Side-chain requirements for a nanobody against a Vibrio cholerae response regulator

A surface that mixes opposite charges with exposed hydrocarbon poses an awkward chemical problem: a binder must cover the nonpolar groups without stranding a charge away from water. The site considered here, on a response regulator transcription factor from Vibrio cholerae, is of this kind. Its helices, strands and loops set arginine and lysine among acidic residues, close to leucine, isoleucine and phenylalanine.

The target sequence, which may represent a single domain, is: MKIMIVEDDRIQATSLKLKLRQLGLDDVILAENGFAALELCNKVGIDLMFCDIRMRQFDGISFFTKIT

The binder is a nanobody (VHH) with the starting sequence: DVQLVESGGGLVQPGGSLRLSCAASGRDFSVYTMGWFRQAPGKEREFVVAINFRDRTADAVSLEGRFTISRDNAKNTVYLQINSLRPEDTAVYYCASDEYVRDSAYLRPEYVDYWGQGTLVTVSS

Modelled complex:
């Protein structure tokens, strides 16, 4: 399973990658923004994408569904 | 499982040229920012040049364009071409990767995810 994290805060992106690795999910790509993420989706297969790791943030409008 | 292995270092005379290679294994590095740092004896590791997933490059201005990076994604390999070598270029050269994909090619040592073991370049004085 290849996971992408789209997050403009490197510290938060790295923190989520570490947490996923602790759960046995260690095939993770980090992208700084949506344009980088879209270009990566054209180059590699992504099964699941996280955008805005602060899921409890009520202003977080963009969530990406699983991409195969 | 991830490895970066540098090669091509050696003893060269001032004004010469040298091409270093970094063979990457354990994953496909074509989508990551790859770069080169160097460390002279008694000094901190310093940024030399890098290339991002779009093949945009950034180099240290102090090096006056003498250092050029390229990559061969089919071989999962990154190259450093060093021209007009000077004695102050004597250092261990490290291949580096940053798995945080972004528009800028500039690298910081504290954000590098994987380092190679280094290859020594000695420029005789």
């Amino acid at each position: 399973m290849k996971i992408m994290i789209v997050e403009d805060d490197r510290i938060q992106a790295t923190s989520l990658k570490l947490k996923l690795r602790q759960l046995g999910l260690d095939d993770v790509i980090l992208a700084e923004n949506g344009f980088a993420a879209l270009e990566l989706c054209n180059k590699v297969g992504i099964d699941l994408m996280f955008c805005d790791i602060r899921m409890r943030q009520f202003d977080g409008i963009s969530f990406f569904t699983k991409i195969t | 499982d991830v490895q970066l292995v540098e090669s091509g270092g050696g003893l060269v005379q001032p004004g010469g040229s040298l091409r270093l290679s970094c063979a990457a294994s354990g994953r496909d590095f074509s989508v990551y920012t790859m770069g080169w740092f160097r460390q002279a004896p008694g000094k901190e590791r310093e940024f030399v040049v890098a290339i991002n997933f779009r093949d945009r490059t950034a180099d240290a201005v102090s090096l006056e364009g003498r250092f050029t990076i390229s990559r061969d994604n089919a071989k999962n390999t990154v190259y450093l071409q060093i021209n007009s070598l000077r004695p102050e270029d004597t250092a261990v050269y490290y291949c580096a990767s940053d798995e945080y994909v972004r528009d800028s090619a500039y690298l910081r040592p504290e954000y590098v995810d994987y380092w190679g073991q280094g290859t020594l370049v000695t420029v005789s004085s």

Residues are numbered sequentially along each chain, not by an antibody convention. All structures and effects on binding are computational predictions, and none is measured. Each round edits the best nanobody so far, called the baseline, and is compared with it.

Round 1. Changing phenylalanine 53 to tyrosine and aspartate 98 to methionine is predicted to impair binding. In the baseline, Phe53 of CDR2 rests against the target's Ala36, Glu39 and Leu40, while Asp98 of CDR3 forms a salt bridge with target Arg10. Methionine cannot keep that charge pair, but the variant has no reliable modelled position, so the cause is uncertain.

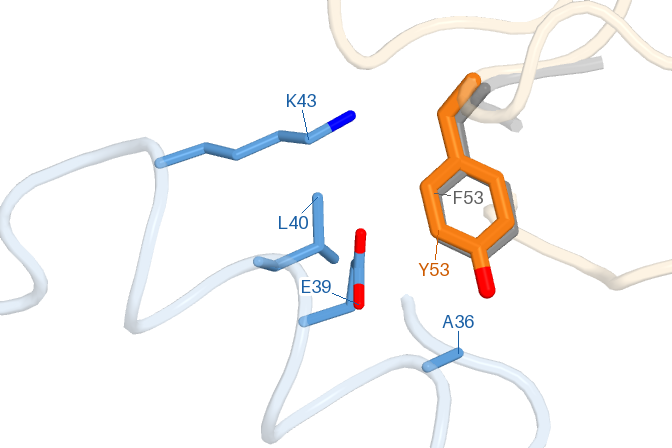
Phenylalanine 53 to tyrosine beside target Ala36, Glu39, Leu40 and Lys43, with the old side chain gray, the new one orange and target residues blue. Each close-up shows one of several predicted models, with close polar atoms joined by dashes; the text counts only contacts that most of the models share.

Round 2. With tyrosine 100 to glutamine and tyrosine 111 to glutamate, both in CDR3, computed binding goes down sharply. Tyr100 hydrogen-bonds to the backbone of target Glu7 and Asp8 and lies against Arg10, Ala13, Leu30 and Glu32; Tyr111 leans on the same arginine. The new contacts cannot be assigned, although glutamine is probably a poor substitute for so well surrounded a ring.

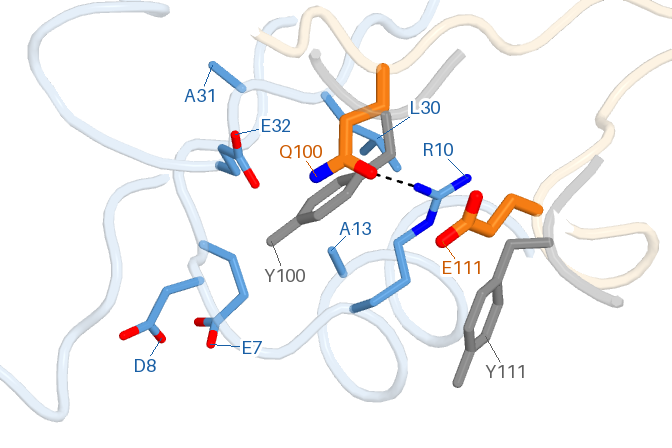
Tyrosine 100 to glutamine and tyrosine 111 to glutamate, near target Glu7, Asp8, Arg10 and Leu30.

Round 3. The edits valine 31 to aspartate and tyrosine 111 to histidine are predicted to impair binding severely. Val31, in CDR1, touches target Leu40, and a carboxylate there would give up water for a nonpolar neighbour. Histidine also offers target Arg10 a smaller ring. Without a dependable structure, either explanation remains possible.

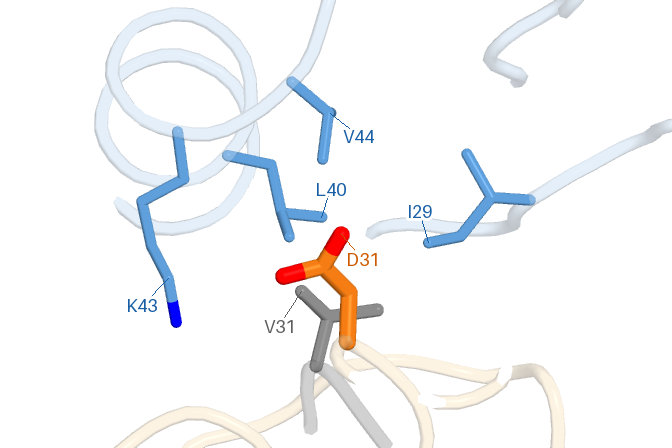
Valine 31 to aspartate, with target Ile29, Leu40, Lys43 and Val44.

Round 4. Valine 31 to glycine, aspartate 98 to proline, tyrosine 100 to asparagine and aspartate 103 to serine together send computed binding far down. The edits remove side chains that meet target Leu40, Arg10 and Leu30, and alter the CDR3 residue that hydrogen-bonds to target Asn33. No trustworthy arrangement emerges, and the losses may be cumulative.

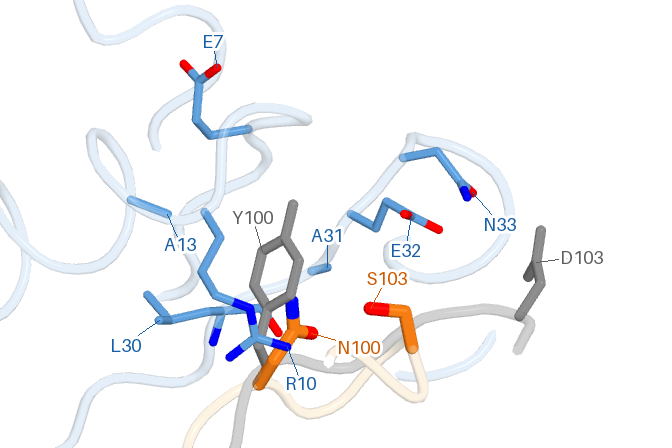
Tyrosine 100 to asparagine and aspartate 103 to serine, overlaid on the baseline's pose near target Arg10, Leu30, Glu32 and Asn33.

Round 5. This round combines tyrosine 32 to tryptophan, tyrosine 100 to phenylalanine, valine 101 to lysine and arginine 102 to glycine, and is predicted to impair binding greatly. Tyr32 of CDR1 only grazes target Ile29. Val101, however, pairs its backbone with those of target Leu30 and Glu32 and touches Leu40, while Arg102 lies against target Glu32. The variant's placement is unresolved, but a charge beside leucine and a flexible glycine could both unsettle this stretch of CDR3.

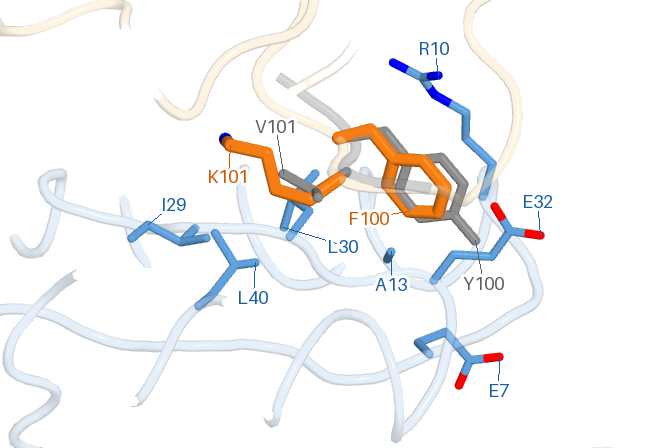
Tyrosine 100 to phenylalanine and valine 101 to lysine, with target Arg10, Leu30, Glu32 and Leu40.

Round 6. After valine 31 to isoleucine, tyrosine 32 to glutamine, arginine 108 to proline and tyrosine 111 to glutamate, computed binding goes down. Ile31 reaches target Ile29 as well as Leu40, and the binder's Glu111 and Asp113 both gain salt bridges to target Arg10. Neither Gln32 nor Pro108 makes a lasting contact. These apparently favorable changes do not explain the result; an effect of proline on loop shape is one possibility.

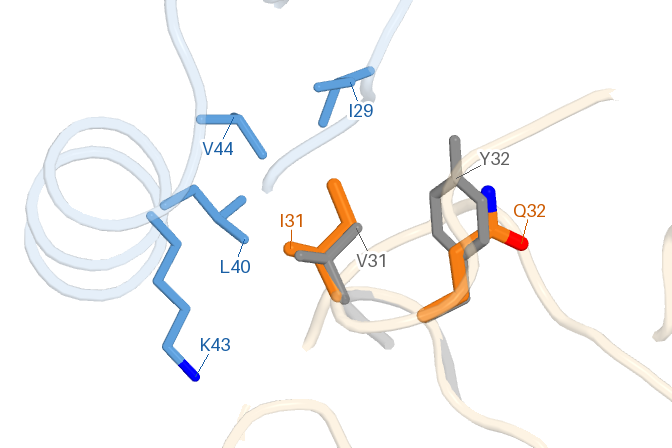
Valine 31 to isoleucine and tyrosine 32 to glutamine, near target Ile29, Leu40, Lys43 and Val44.

Round 7. Changing arginine 54 to histidine and aspartate 98 to asparagine is predicted to impair binding strongly. Arg54 of CDR2 pairs with target Glu39, and Asp98 with target Arg10. Both replacements are largely neutral, so the loss of these salt bridges is a reasonable inference, though no credible model of the complex confirms it.

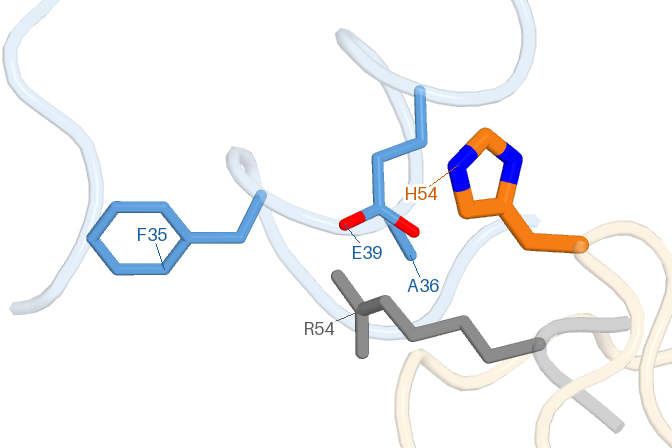
Arginine 54 to histidine, beside target Phe35, Ala36 and Glu39.

Round 8. With valine 101 to threonine and tyrosine 111 to leucine, computed binding goes down. Threonine keeps valine's branched shape but brings a hydroxyl to the contact with target Leu40, while leucine removes the aromatic ring beside target Arg10. Either could be costly, and the variant cannot be placed well enough to tell.

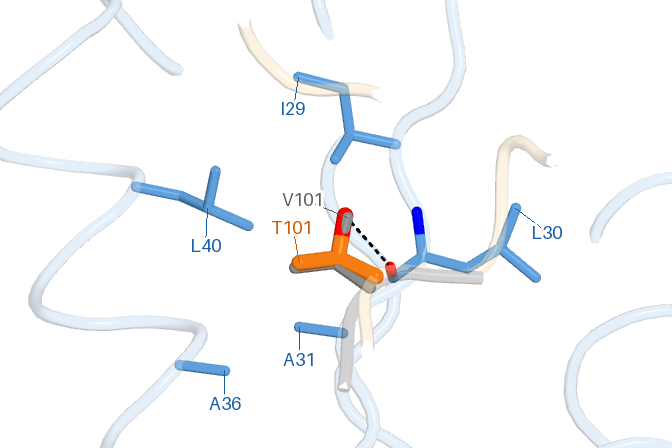
Valine 101 to threonine, with target Ile29, Leu30, Ala31, Ala36 and Leu40.

Round 9. Phenylalanine 53 to methionine, tyrosine 100 to phenylalanine, arginine 102 to tyrosine and tyrosine 111 to methionine are jointly predicted to impair binding. Flexible chains replace the rings lying on target Leu40 and Arg10, and Phe100 lacks a hydroxyl to offer the backbone of target Glu7 and Asp8. The resulting geometry is uncertain, but nonpolar character alone seems insufficient.

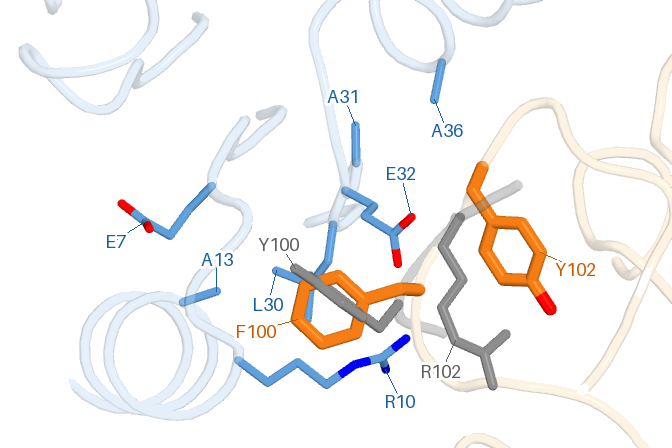
Tyrosine 100 to phenylalanine and arginine 102 to tyrosine, near target Glu7, Arg10, Leu30 and Glu32.

Round 10. The edits are arginine 54 to lysine, glutamate 99 to phenylalanine, tyrosine 100 to glutamate and arginine 102 to aspartate, and computed binding goes down steeply. Phenylalanine cannot maintain the salt bridge from Glu99 of CDR3 to target Lys17, and new carboxylates occupy positions that adjoin target Glu32. Repulsion is plausible, although the variant yields no firm contacts to inspect.

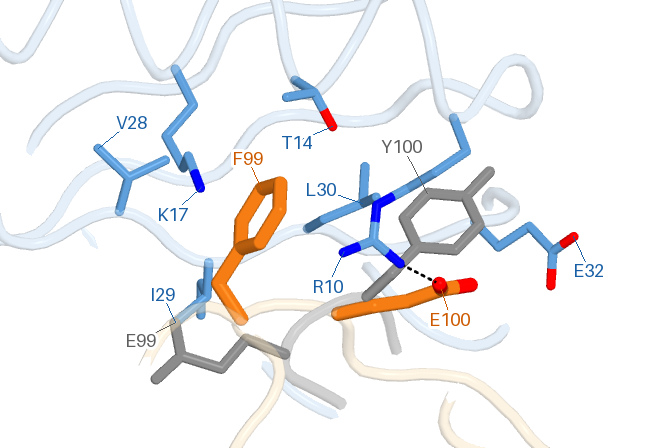
Tyrosine 100 to glutamate and glutamate 99 to phenylalanine, with target Arg10, Lys17, Leu30 and Glu32.

Round 11. Pairing tyrosine 100 to phenylalanine with valine 101 to glycine is predicted to impair binding. The ring survives, but its hydroxyl goes, as does the side chain that meets target Leu40. Glycine may also loosen the backbone pairing with target Leu30 and Glu32, though the complex is too poorly defined to show this.

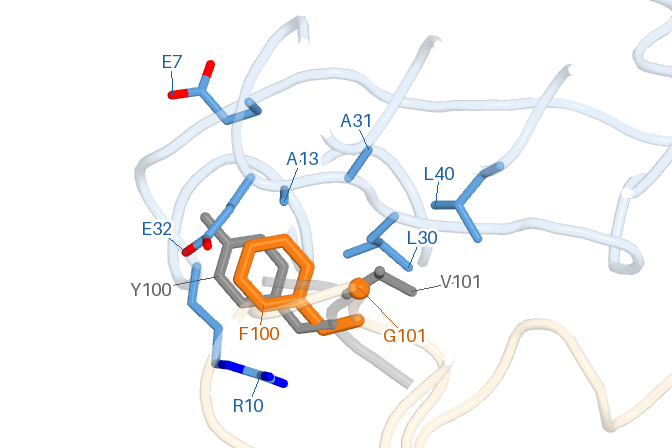
Tyrosine 100 to phenylalanine and valine 101 to glycine, beside target Glu7, Leu30, Glu32 and Leu40.

Round 12. Following phenylalanine 53 to asparagine, tyrosine 100 to methionine, valine 101 to tyrosine and tyrosine 111 to glutamine, computed binding goes down markedly. Rings that cover target Ala36, Leu30 and Arg10 disappear, while a bulky one replaces the compact valine beside target Leu40. No convincing bound structure results, perhaps because the surfaces no longer match in shape.

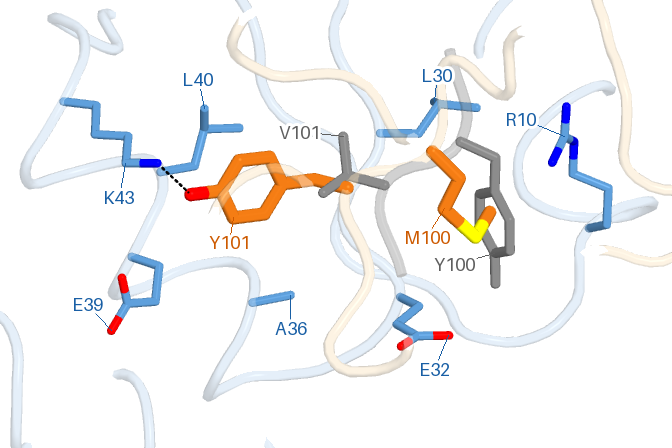
Tyrosine 100 to methionine and valine 101 to tyrosine, with target Arg10, Leu30, Glu32 and Leu40.

Round 13. Valine 31 to isoleucine, phenylalanine 53 to tyrosine, tyrosine 106 to lysine and tyrosine 111 to glutamate are together predicted to improve binding. The larger Ile31 spans target Ile29 and Leu40, and Glu111 adds a salt bridge to its packing against target Arg10. Tyr53 keeps the earlier ring's contacts apart from target Leu40, while position 106 has no persistent partner before or after. Better nonpolar coverage and charge pairing may explain the gain, but Ile31 and Glu111 also appear in round 6, so the accompanying edits matter. All four edits enter the new baseline.

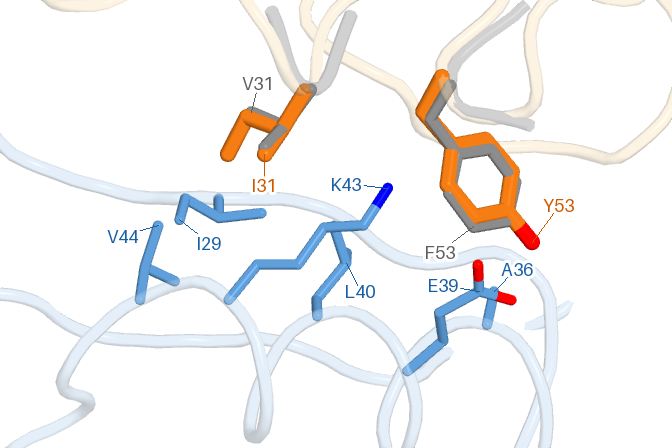
Phenylalanine 53 to tyrosine and valine 31 to isoleucine, near target Ile29, Ala36, Glu39 and Leu40.

Round 14. With tyrosine 32 to glutamine, aspartate 55 to glycine, aspartate 98 to methionine and proline 109 to glutamate, computed binding goes up. Met98 lies against target Arg10 in place of the salt bridge, and the other new residues make no sustained contact. Elsewhere, Arg27 and Asp28 of CDR1 gain salt bridges to target Asp27 and Lys2, respectively. CDR2 gives up packing between Tyr53 and target Ala36 and between Arg54 and target Glu39, along with a backbone hydrogen bond to target Lys43. The benefit may come from this shift toward CDR1, which cannot be traced to any single edit. The variant becomes the baseline.

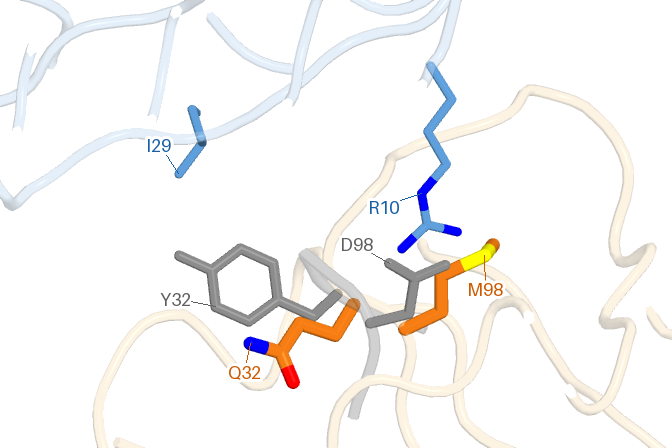
Aspartate 98 to methionine and tyrosine 32 to glutamine, with target Arg10 and Ile29.

Round 15. Changing arginine 27 to histidine, tyrosine 53 to glutamine, tyrosine 100 to arginine and aspartate 103 to phenylalanine is predicted to impair binding severely. The edits probably forfeit the salt bridge to target Asp27 and the hydrogen bond to target Asn33, while putting a positive charge beside target Arg10. These are inferences from the baseline, since the variant's own orientation is unreliable.

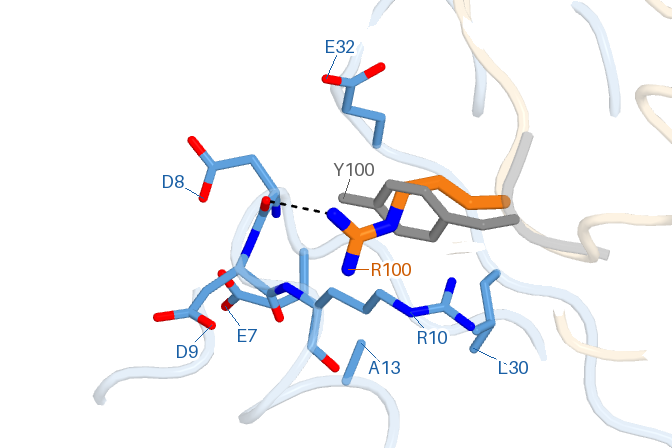
Tyrosine 100 to arginine, among target Glu7, Asp8, Arg10, Leu30 and Glu32.

Round 16. Tyrosine 53 to threonine, tyrosine 100 to threonine, aspartate 103 to arginine and aspartate 113 to asparagine bring computed binding far down. Threonine is probably too short to replace either ring, one against target Glu39, Leu40 and Lys43, the other against target Arg10, Leu30 and Glu32. Asn113 also lacks the charge that pairs this CDR3 position with target Arg10. The new interface remains undetermined.

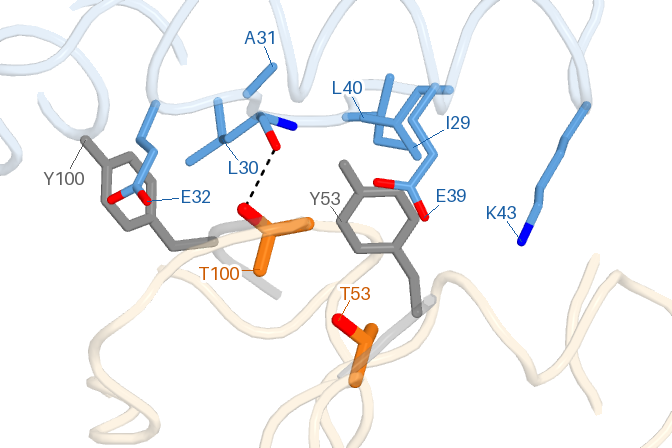
Tyrosine 100 to threonine and tyrosine 53 to threonine, near target Leu30, Glu32, Glu39 and Leu40.

Round 17. The edits glutamate 99 to leucine and aspartate 103 to proline are predicted to improve binding greatly. Leu99 gives up the salt bridge to target Lys17 and only brushes that residue and target Leu30. Pro103 trades a hydrogen bond to target Asn33 for broader packing across Asn33, Phe35 and Ala36. Among other adjustments, Tyr53 gains a hydrogen bond to target Glu39 but leaves Leu40, Tyr100 regains target Ala13, and Met98 leaves target Arg10. Proline may stiffen CDR3 while removing a negative charge near target Glu32, though its effect cannot be separated from that of leucine. Both edits are kept.

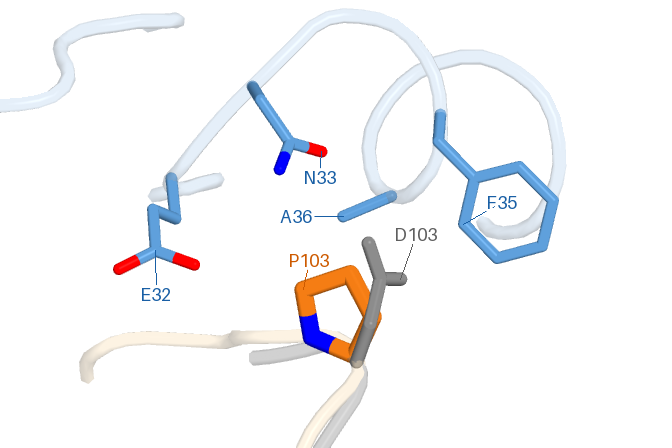
Aspartate 103 to proline, beside target Glu32, Asn33, Phe35 and Ala36.

The best design overall carries the edits of rounds 13, 14 and 17. Its interface is modelled with confidence, and its predicted binding is far better than that of the starting nanobody.

Its sequence is: DVQLVESGGGLVQPGGSLRLSCAASGRDFSIQTMGWFRQAPGKEREFVVAINYRGRTADAVSLEGRFTISRDNAKNTVYLQINSLRPEDTAVYYCASMLYVRPSAKLREEEVDYWGQGTLVTVSS

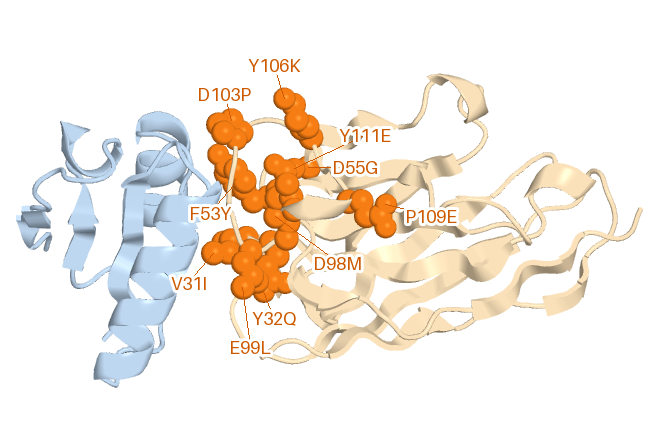
The whole final complex, with the target pale blue, the binder pale orange and side chains that differ from the start as orange spheres.

The predictions favor a binder centred on Tyr100 and Val101 of CDR3. Tyrosine supplies both a ring to lie among target Arg10, Ala13, Leu30 and Glu32 and a hydroxyl suited to the nearby backbone. Valine offers a compact nonpolar side chain where the two backbones pair. Every variant altered at either position loses computed binding, although each also carries other edits.

Around this centre, the favored design places nonpolar Ile31 against target Ile29 and Leu40, Pro103 against target Phe35 and Ala36, and an aromatic residue at 53 along the helix bearing target Glu39. Its charges are complementary: Arg27 meets target Asp26 and Asp27, Asp28 meets target Lys2, Arg54 meets target Glu39, and Arg102 meets target Glu32. Glu111 rests beside target Arg10, whereas the starting salt bridges from positions 98 and 99 appear dispensable in this setting. The predictions argue against putting charge at 31 or 101, replacing the rings at 53 and 100 with small or flexible chains, and assuming that an added salt bridge guarantees a gain.